The target is a DUF1652 domain-containing protein from Pseudomonas.

Target sequence: MKNGLESAGRALSYGLQPYRVDCRRDSPATLVAQIFHPQEPLLLIRINLTNEEANNPFKLNATVTRLRSQLDALAAYVSSVVLADGEERCLRA

Starting nanobody, numbered sequentially along the chain: EVQLVESGGGLVQAGGSLRLSCVASGIEFDTPLEAWYRQPPGNERDWVATILLGAGYYADSVKGRFTVSRDNAKNTLYLQMNSLEPEDTATYYCWDFMDEIWGQGTLVTVSS

Backbone model:
Amino acid sequence: MKNGLESAGRALSYGLQPYRVDCRRDSPATLVAQIFHPQEPLLLIRINLTNEEANNPFKLNATVTRLRSQLDALAAYVSSVVLADGEERCLRA
Amino acid sequence: EVQLVESGGGLVQAGGSLRLSCVASGIEFDTPLEAWYRQPPGNERDWVATILLGAGYYADSVKGRFTVSRDNAKNTLYLQMNSLEPEDTATYYCWDFMDEIWGQGTLVTVSS
């Protein structure tokens, strides 16, 4: 009830769909969120959040917005370079 | 004035090993993703390896022979290259995802 971990994790999960979010308490003052690729077991971003950042709706929304653009760019790189290595680039050449 | 500087290239015989380094100048490495690419003579630049949050990913041609790693305290990205083959001859470049910058390259020549 006084632990905001699950509510922050759910808000991040909804705001960062389709990415998968695992949110854990790191210390009495901070949470750690790990955000994964939607389809692969690939960790894309790890961040720390203070309790204030996790519990303030405006700060949490700003965090979601910033993470979404970073995640979209990282996922695009991973899909086009790491996961698609070799065969597609050879076929296009 | 951010620069990436590769070093550690040189001439090595087939079957040998080299360790390449890439040092960030002007800022610390603080991004989740860095990579190594290589350009064989007369060819396009090819992806070699990527490090993302401590996990390494490799092109099929180097899997099992090359290892990418990062030492954050030294602001340095490494590529350990073992069991080198003549086909590994190339200029090797490091690349930083966040800043979208390339190093100037270090030449690796593998002789038979």

All the structures and binding outcomes described here come from computation, and none has been measured.

The first mutant of the nanobody combines Asp30Tyr, Leu52Phe and Met98Gln, and is predicted to bind much more weakly than the starting design. Of the three, only Leu52 in CDR2 has a steady contact, against target Leu44. A phenyl ring may be too bulky there, but the mutant cannot be placed reliably on the target and the three effects are not separable.

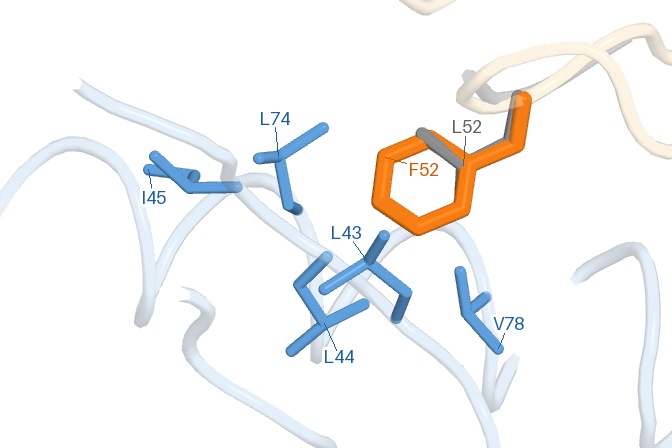
Leu52Phe overlaid on the earlier pose near target Leu43, Leu44 and Leu74, with the old side chain gray, the new one orange and target residues blue. Only one of the repeated predictions is pictured each time, with dashes for its possible hydrogen bonds; the text goes by what most predictions agree on, which may be fewer bonds.

Asp30Tyr alone, again in the starting design, is expected to reduce affinity sharply. This CDR1 aspartate has no steady partner on the target, yet replacing it leaves the binding mode uncertain. The contacts do not explain the loss.

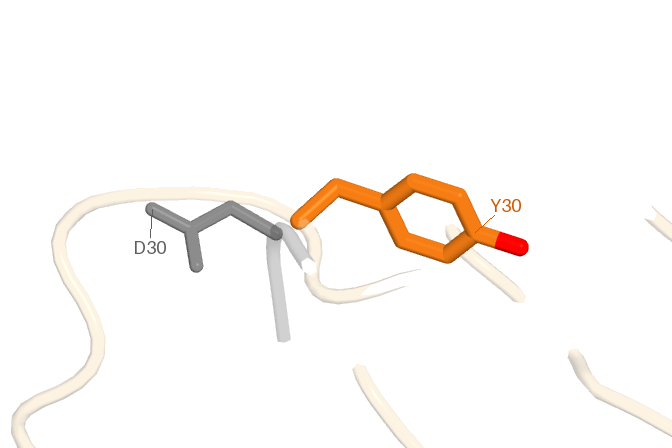
Asp30Tyr overlaid on the earlier pose, with no target residue close enough to be drawn.

With Phe29Ser, Leu53Gly and Gly56Thr, the nanobody is far less likely to bind, by the model. Its Leu53 lies against Leu43, Leu44 and Ile45, where a target loop runs into a strand, while the other two positions make no steady contact. Glycine removes that side chain and loosens CDR2, which may contribute to the lack of a well-defined complex.

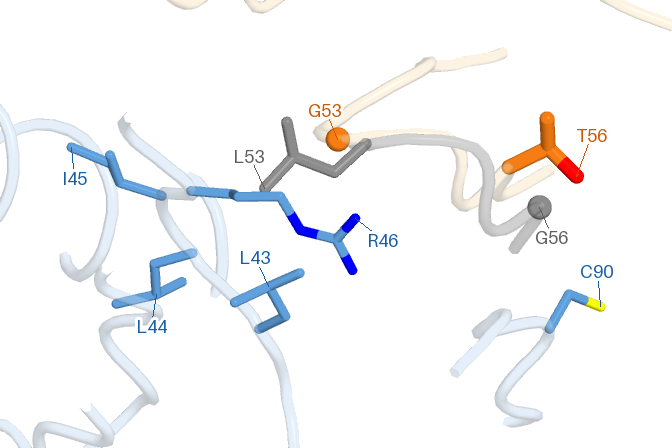
Leu53Gly and Gly56Thr, shown with target Leu43, Leu44, Ile45 and Arg46.

Leu33Ile, Leu53Tyr and Ala59Ile together are predicted to weaken binding greatly, and give no dependable pose. In CDR1, Leu33 rests on Leu74 and Tyr77 of a target helix, and isoleucine moves its branch closer to the backbone. Tyrosine puts a large ring at binder position 53, and Ala59, which only grazes target Asp85, also grows. Any of these could spoil the fit.

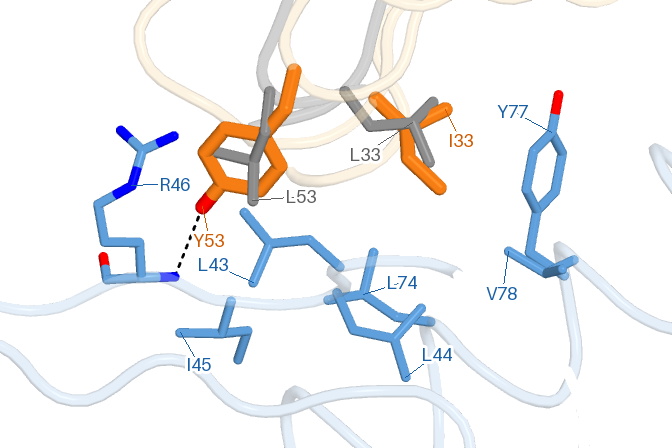
Leu53Tyr and Leu33Ile, shown with target Leu43, Leu44, Ile45, Leu74 and Tyr77.

A mutant carrying Thr50Asn, Leu52Ser and Tyr57Met, all in CDR2, is expected to have much lower affinity. In the starting design, Thr50 hydrogen-bonds to target Tyr77, Leu52 meets target Leu44, and Tyr57 covers target Leu42 and Val82. The mutant has no reliable pose, plausibly because three working contacts change at once.

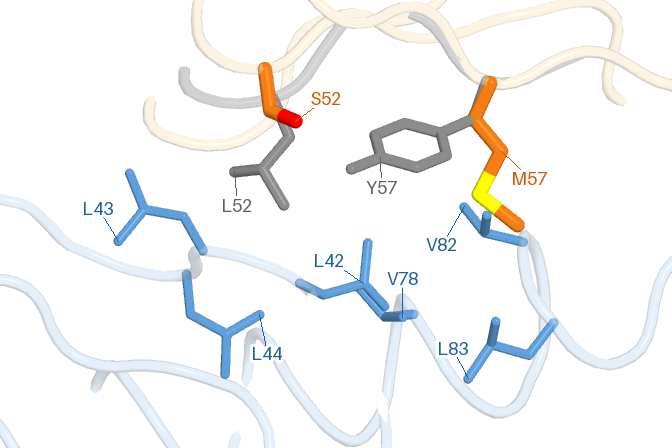
Tyr57Met and Leu52Ser overlaid on the earlier pose near target Leu42, Leu44 and Val82.

The combination of Leu33Val, Thr50Val and Tyr57Leu is predicted to bind more weakly than the starting design, and its placement is uncertain. Valine has the shape of Thr50 but lacks the hydroxyl that can bond to target Tyr77. The other two mutations shrink side chains that lie on the same target helix. Keeping these positions hydrophobic is apparently not enough.

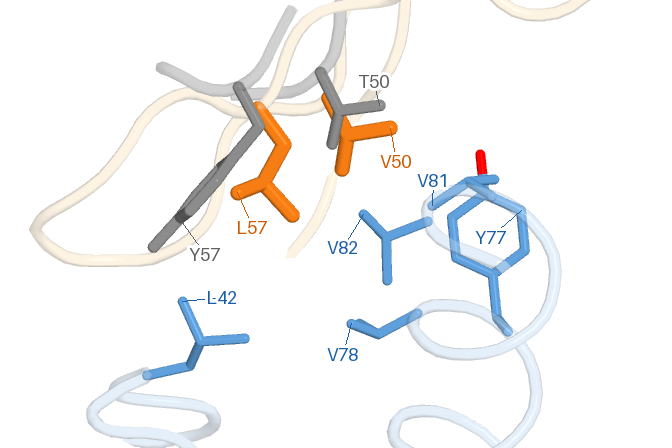
Tyr57Leu and Thr50Val, shown with target Leu42, Tyr77, Val81 and Val82.

Pro32Ile, Leu53Asn and Met98Gln together are predicted to strengthen binding. In CDR1, Ile32 keeps the proline's contact with target Leu74 and also reaches target Ile45. Asn53 gives up some of the leucine's hydrophobic contact, but still lies against target Leu43 and now hydrogen-bonds to the backbone of target Leu43 and Leu44. An amide suits exposed backbone because it can both donate and accept hydrogen bonds.

Gln98 in CDR3, like the methionine before it, has no steady contact, and the binder's Leu52 now meets target Leu42. The gain cannot be assigned to any one mutation. All three are carried forward, and this mutant becomes the current lead.

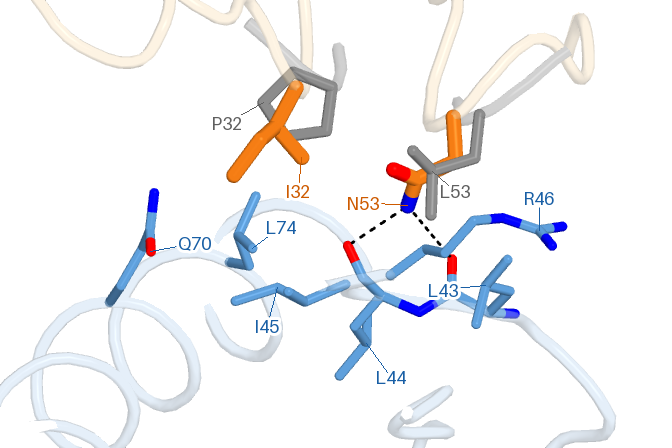
Leu53Asn and Pro32Ile, shown with target Leu43, Leu44, Ile45 and Leu74.

Adding Asn53Gly, Ala55Asn and Glu100Asn to the current lead is expected to reduce affinity considerably. Gly53 loses the hydrogen bonds to the target backbone and only brushes target Leu43, while binder positions 55 and 100 have no steady contact before or after. The nanobody also shifts, and its framework residues Trp47 and Asp60 part from target Asp85. That ends a close approach of like charges, but also costs packing and a backbone hydrogen bond.

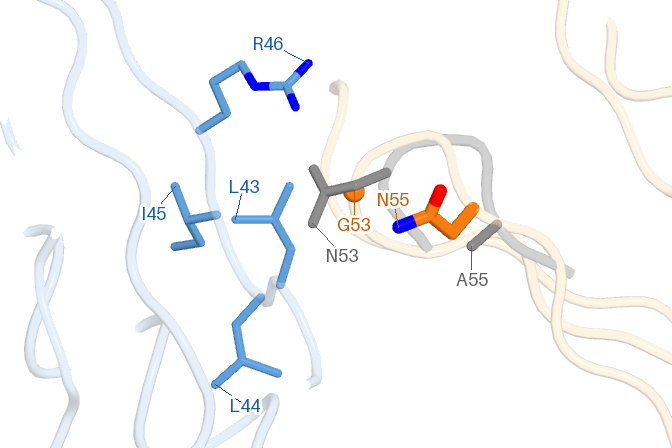
Asn53Gly and Ala55Asn, shown with target Leu43, Leu44, Ile45 and Arg46.

Leu52Phe on its own makes the current lead much less likely to bind, by the model. The leucine sits against target Leu42, and with phenylalanine no convincing complex forms. Since both side chains are hydrophobic, the likely problem is the size or rigid shape of the ring.

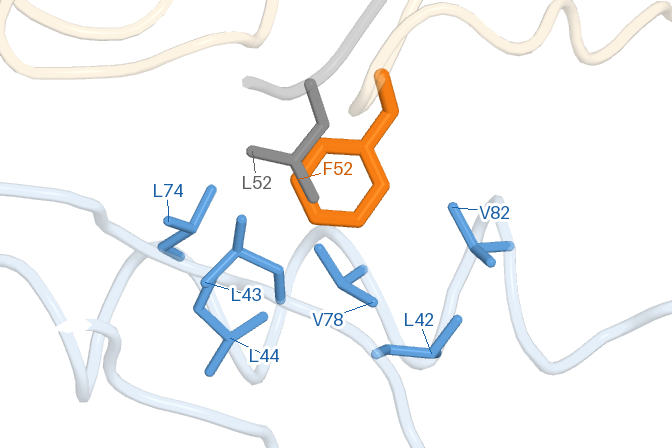
Leu52Phe, shown with target Leu42, Leu43, Leu44 and Val78.

The single mutant Leu33Gln is predicted to bind far more weakly than the current lead, with no settled pose. Glutamine brings a polar amide to the spot where leucine covers target Leu74 and Tyr77. Burying an amide without hydrogen-bond partners is costly, so this part of the helix probably needs a nonpolar side chain of suitable shape.

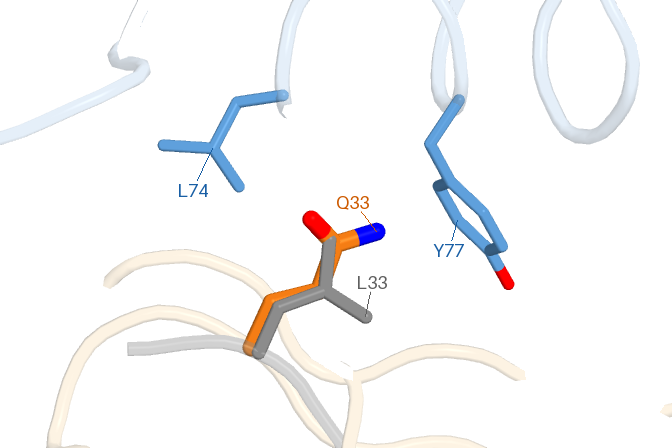
Leu33Gln overlaid on the earlier pose near target Leu74 and Tyr77.

Leu52Asp is expected to cut affinity heavily and leaves the pose unresolved. It replaces the hydrophobic contact to target Leu42 with a carboxylate, which gains little from shedding water beside leucines. Taken with the phenylalanine result, this suggests that binder position 52 is sensitive to both polarity and bulk.

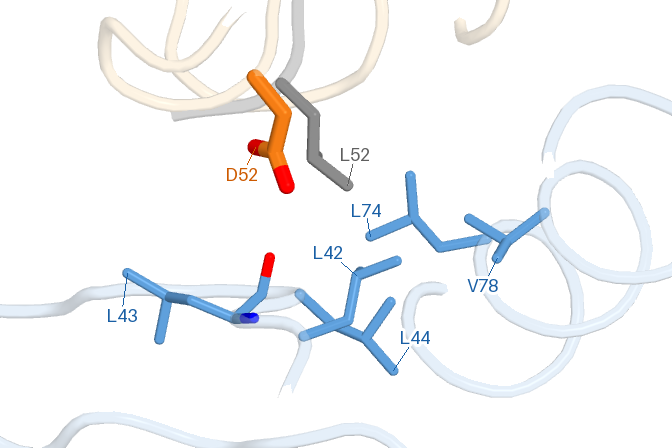
Leu52Asp overlaid on the earlier pose near target Leu42, Leu43 and Leu44.

Asn53Gly, now made alone in the current lead, is predicted to weaken binding severely. The hydrogen bonds to the backbone of target Leu43 and Leu44 disappear, leaving only a glancing contact with Leu43. The binder's Thr50 also stops packing against target Tyr77, and its Leu52 leaves target Leu42. A new hydrogen bond from framework Tyr37 to target Tyr77 does not compensate. The asparagine appears to anchor CDR2, and its loss could be enough to explain the earlier triple mutant containing Asn53Gly.

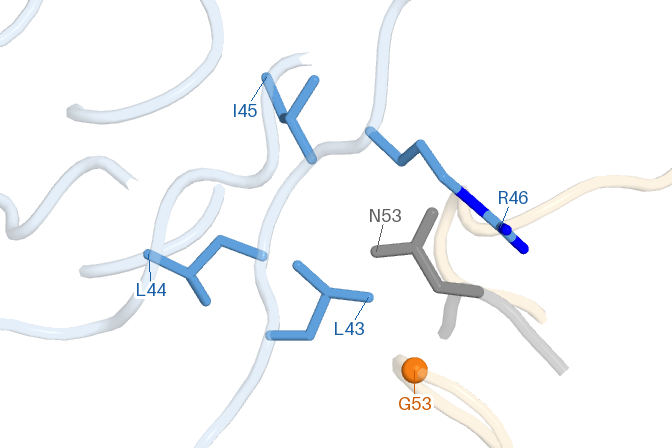
Asn53Gly, shown with target Leu43, Leu44, Ile45 and Arg46.

With Phe97Ile in CDR3, the nanobody is predicted to bind more tightly than the current lead. Isoleucine touches the same target residues as phenylalanine, Ala73, Leu74 and Tyr77, but the binder settles differently. In CDR1, Phe29 now meets target Gln70, and Asp30 lies against target Ile47 and forms a salt bridge with target Arg66. In exchange, the binder loses the contacts of Ile32 with target Leu74, Trp47 with target Asp85, and Leu52 with target Leu42.

The smaller side chain may let the nanobody tilt so that CDR1 engages, which would put the benefit away from the mutated site. Ile97 is kept, and this mutant becomes the current lead.

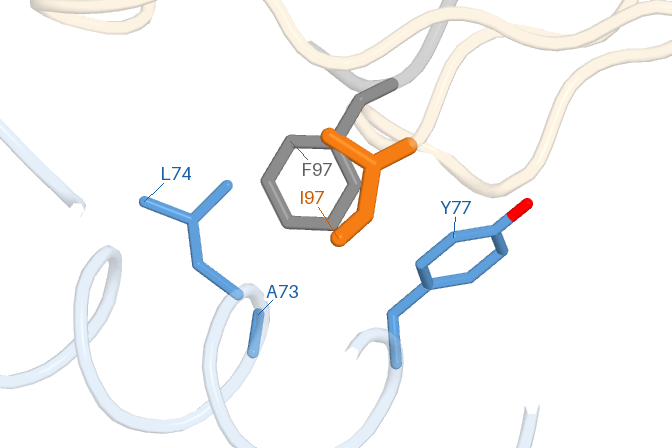
Phe97Ile, shown with target Ala73, Leu74 and Tyr77.

A mutant with Phe29Tyr, Leu33Tyr and Tyr57Phe is far less likely to bind than the new lead, by the model, and cannot be positioned with confidence. It adds a hydroxyl to the ring that meets target Gln70 and removes one from the ring over target Leu42 and Val82. The biggest change is at binder position 33, where tyrosine may crowd target Leu74 and Tyr77, though its effect is not isolated.

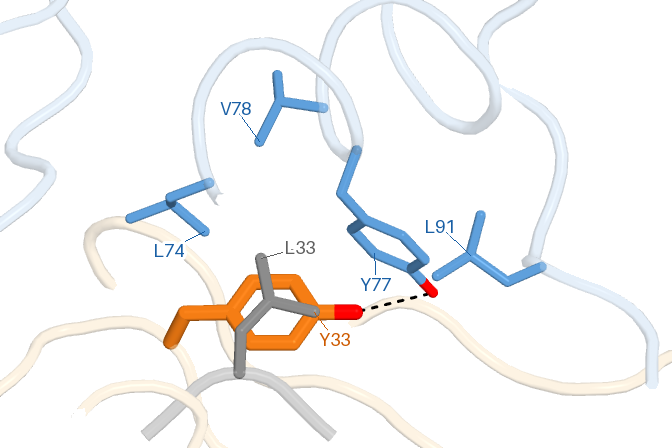
Leu33Tyr, shown with target Leu74, Tyr77 and Val78.

Asp30Ser, Leu33Phe and Leu52Ser in combination are expected to reduce affinity greatly, and yield no trustworthy pose. In the current lead, Asp30 pairs with target Arg66, hydrogen-bonds to target Gln70, and touches target Ile47 and Leu67. Serine is shorter and cannot form the salt bridge. The mutant also enlarges Leu33 and shrinks Leu52, which by now only skims the target, so the loss may have several sources.

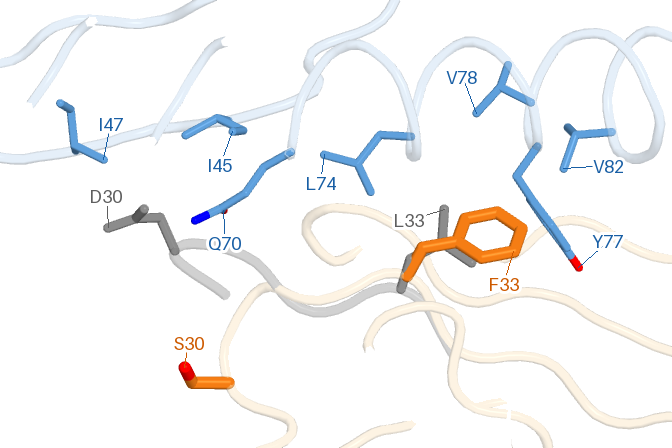
Asp30Ser and Leu33Phe overlaid on the earlier pose near target Ile47, Gln70, Leu74 and Tyr77.

Tyr57Arg alone is predicted to bind much more weakly, with no clear binding mode. Tyrosine offers a broad, flat face to target Leu42 and Val82, bridging the loop and the helix. A flexible, charged arginine is probably a poor substitute on those nonpolar side chains. Methionine, leucine and phenylalanine at this position also appear only in mutants with weaker predicted binding, although always alongside other mutations.

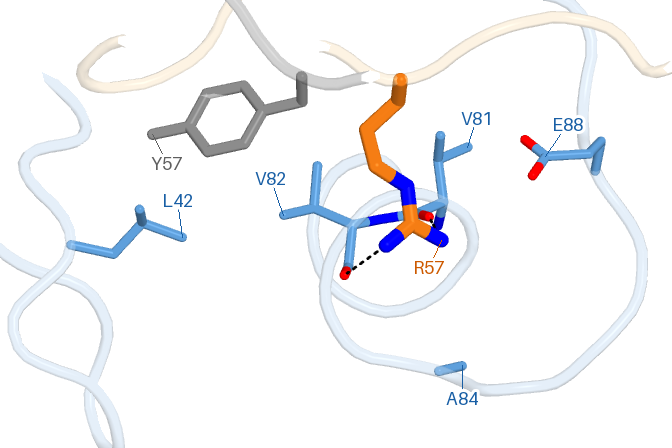
Tyr57Arg, shown with target Leu42, Val81, Val82 and Glu88.

By itself, Leu33Phe is predicted to weaken binding substantially, and the complex becomes ill-defined. Phenylalanine is as nonpolar as the leucine it replaces against target Leu74 and Tyr77, so fit is the probable obstacle. This mutation could account for the loss in the triple mutant that contains it, which leaves the cost of Asp30Ser and Leu52Ser unknown.

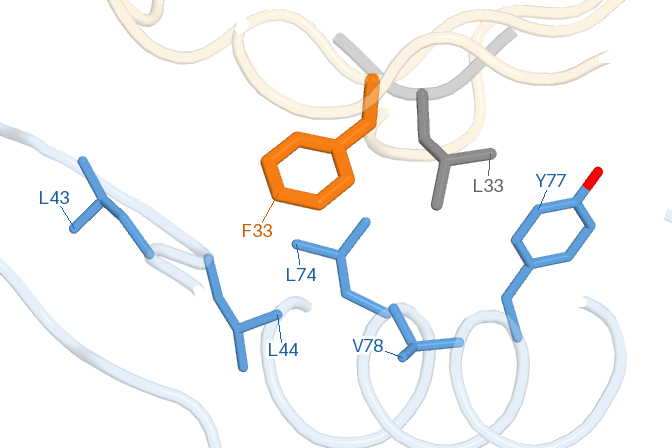
Leu33Phe, shown with target Leu74, Tyr77 and Val78.

Phe29Leu, Leu33Ile and Ala35Gly, all in CDR1, are expected to lower affinity markedly relative to the current lead. They remove the ring beside target Gln70, reshape the side chain on target Leu74 and Tyr77, and delete a methyl group that lightly touches target Tyr77. No reliable pose emerges to show which matters most, but the result is consistent with a narrow preference for leucine at binder position 33.

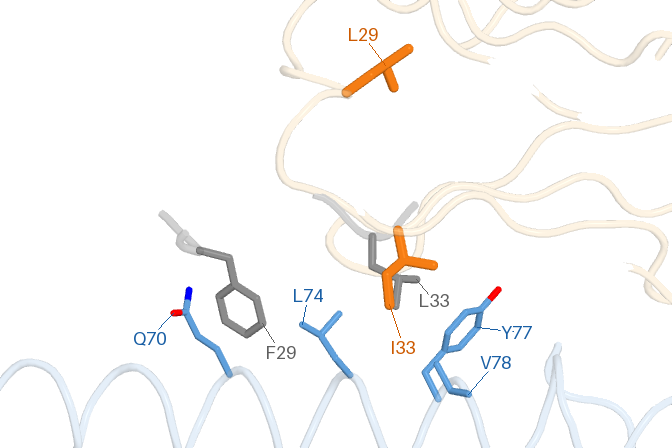
Leu33Ile and Phe29Leu, shown with target Gln70, Leu74 and Tyr77.

The best design overall carries Pro32Ile, Leu53Asn, Phe97Ile and Met98Gln. It is predicted to bind much more tightly than the starting nanobody, although confidence in its modelled interface is only moderate.

Final sequence: EVQLVESGGGLVQAGGSLRLSCVASGIEFDTILEAWYRQPPGNERDWVATILNGAGYYADSVKGRFTVSRDNAKNTLYLQMNSLEPEDTATYYCWDIQDEIWGQGTLVTVSS

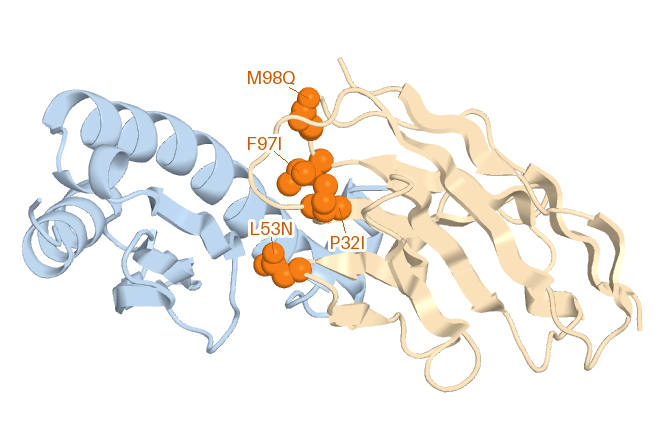
The whole final complex, with the target pale blue, the binder pale orange and the side chains that differ from the start as orange spheres.

The predictions favor a binder that covers the target helix from Gln70 to Val82 with closely fitting, mostly hydrophobic side chains. At the center, target Leu74 and Tyr77 are met by the binder's Leu33 and Ile97, with leucine preferred to glutamine or phenylalanine at 33, and isoleucine to phenylalanine at 97. The binder's Trp95 also lies against target Tyr77, while its Thr50 and Tyr37 hydrogen-bond to it. On either side, binder Thr31 touches target Ile45 and Leu74, Trp47 covers target Val81, Val82 and Arg89, and Tyr57 spans target Leu42 and Val82.

Polar groups are favored where they have specific partners. Binder Asn53 bonds to the backbone of target Leu43 and Leu44, and binder Asp30 engages target Arg66 and Gln70, with Phe29 packed alongside. On the binder, the predictions argue against phenylalanine at 33 or 52, a polar side chain at 33, aspartate at 52, arginine at 57, glycine at 53 and tyrosine at 30.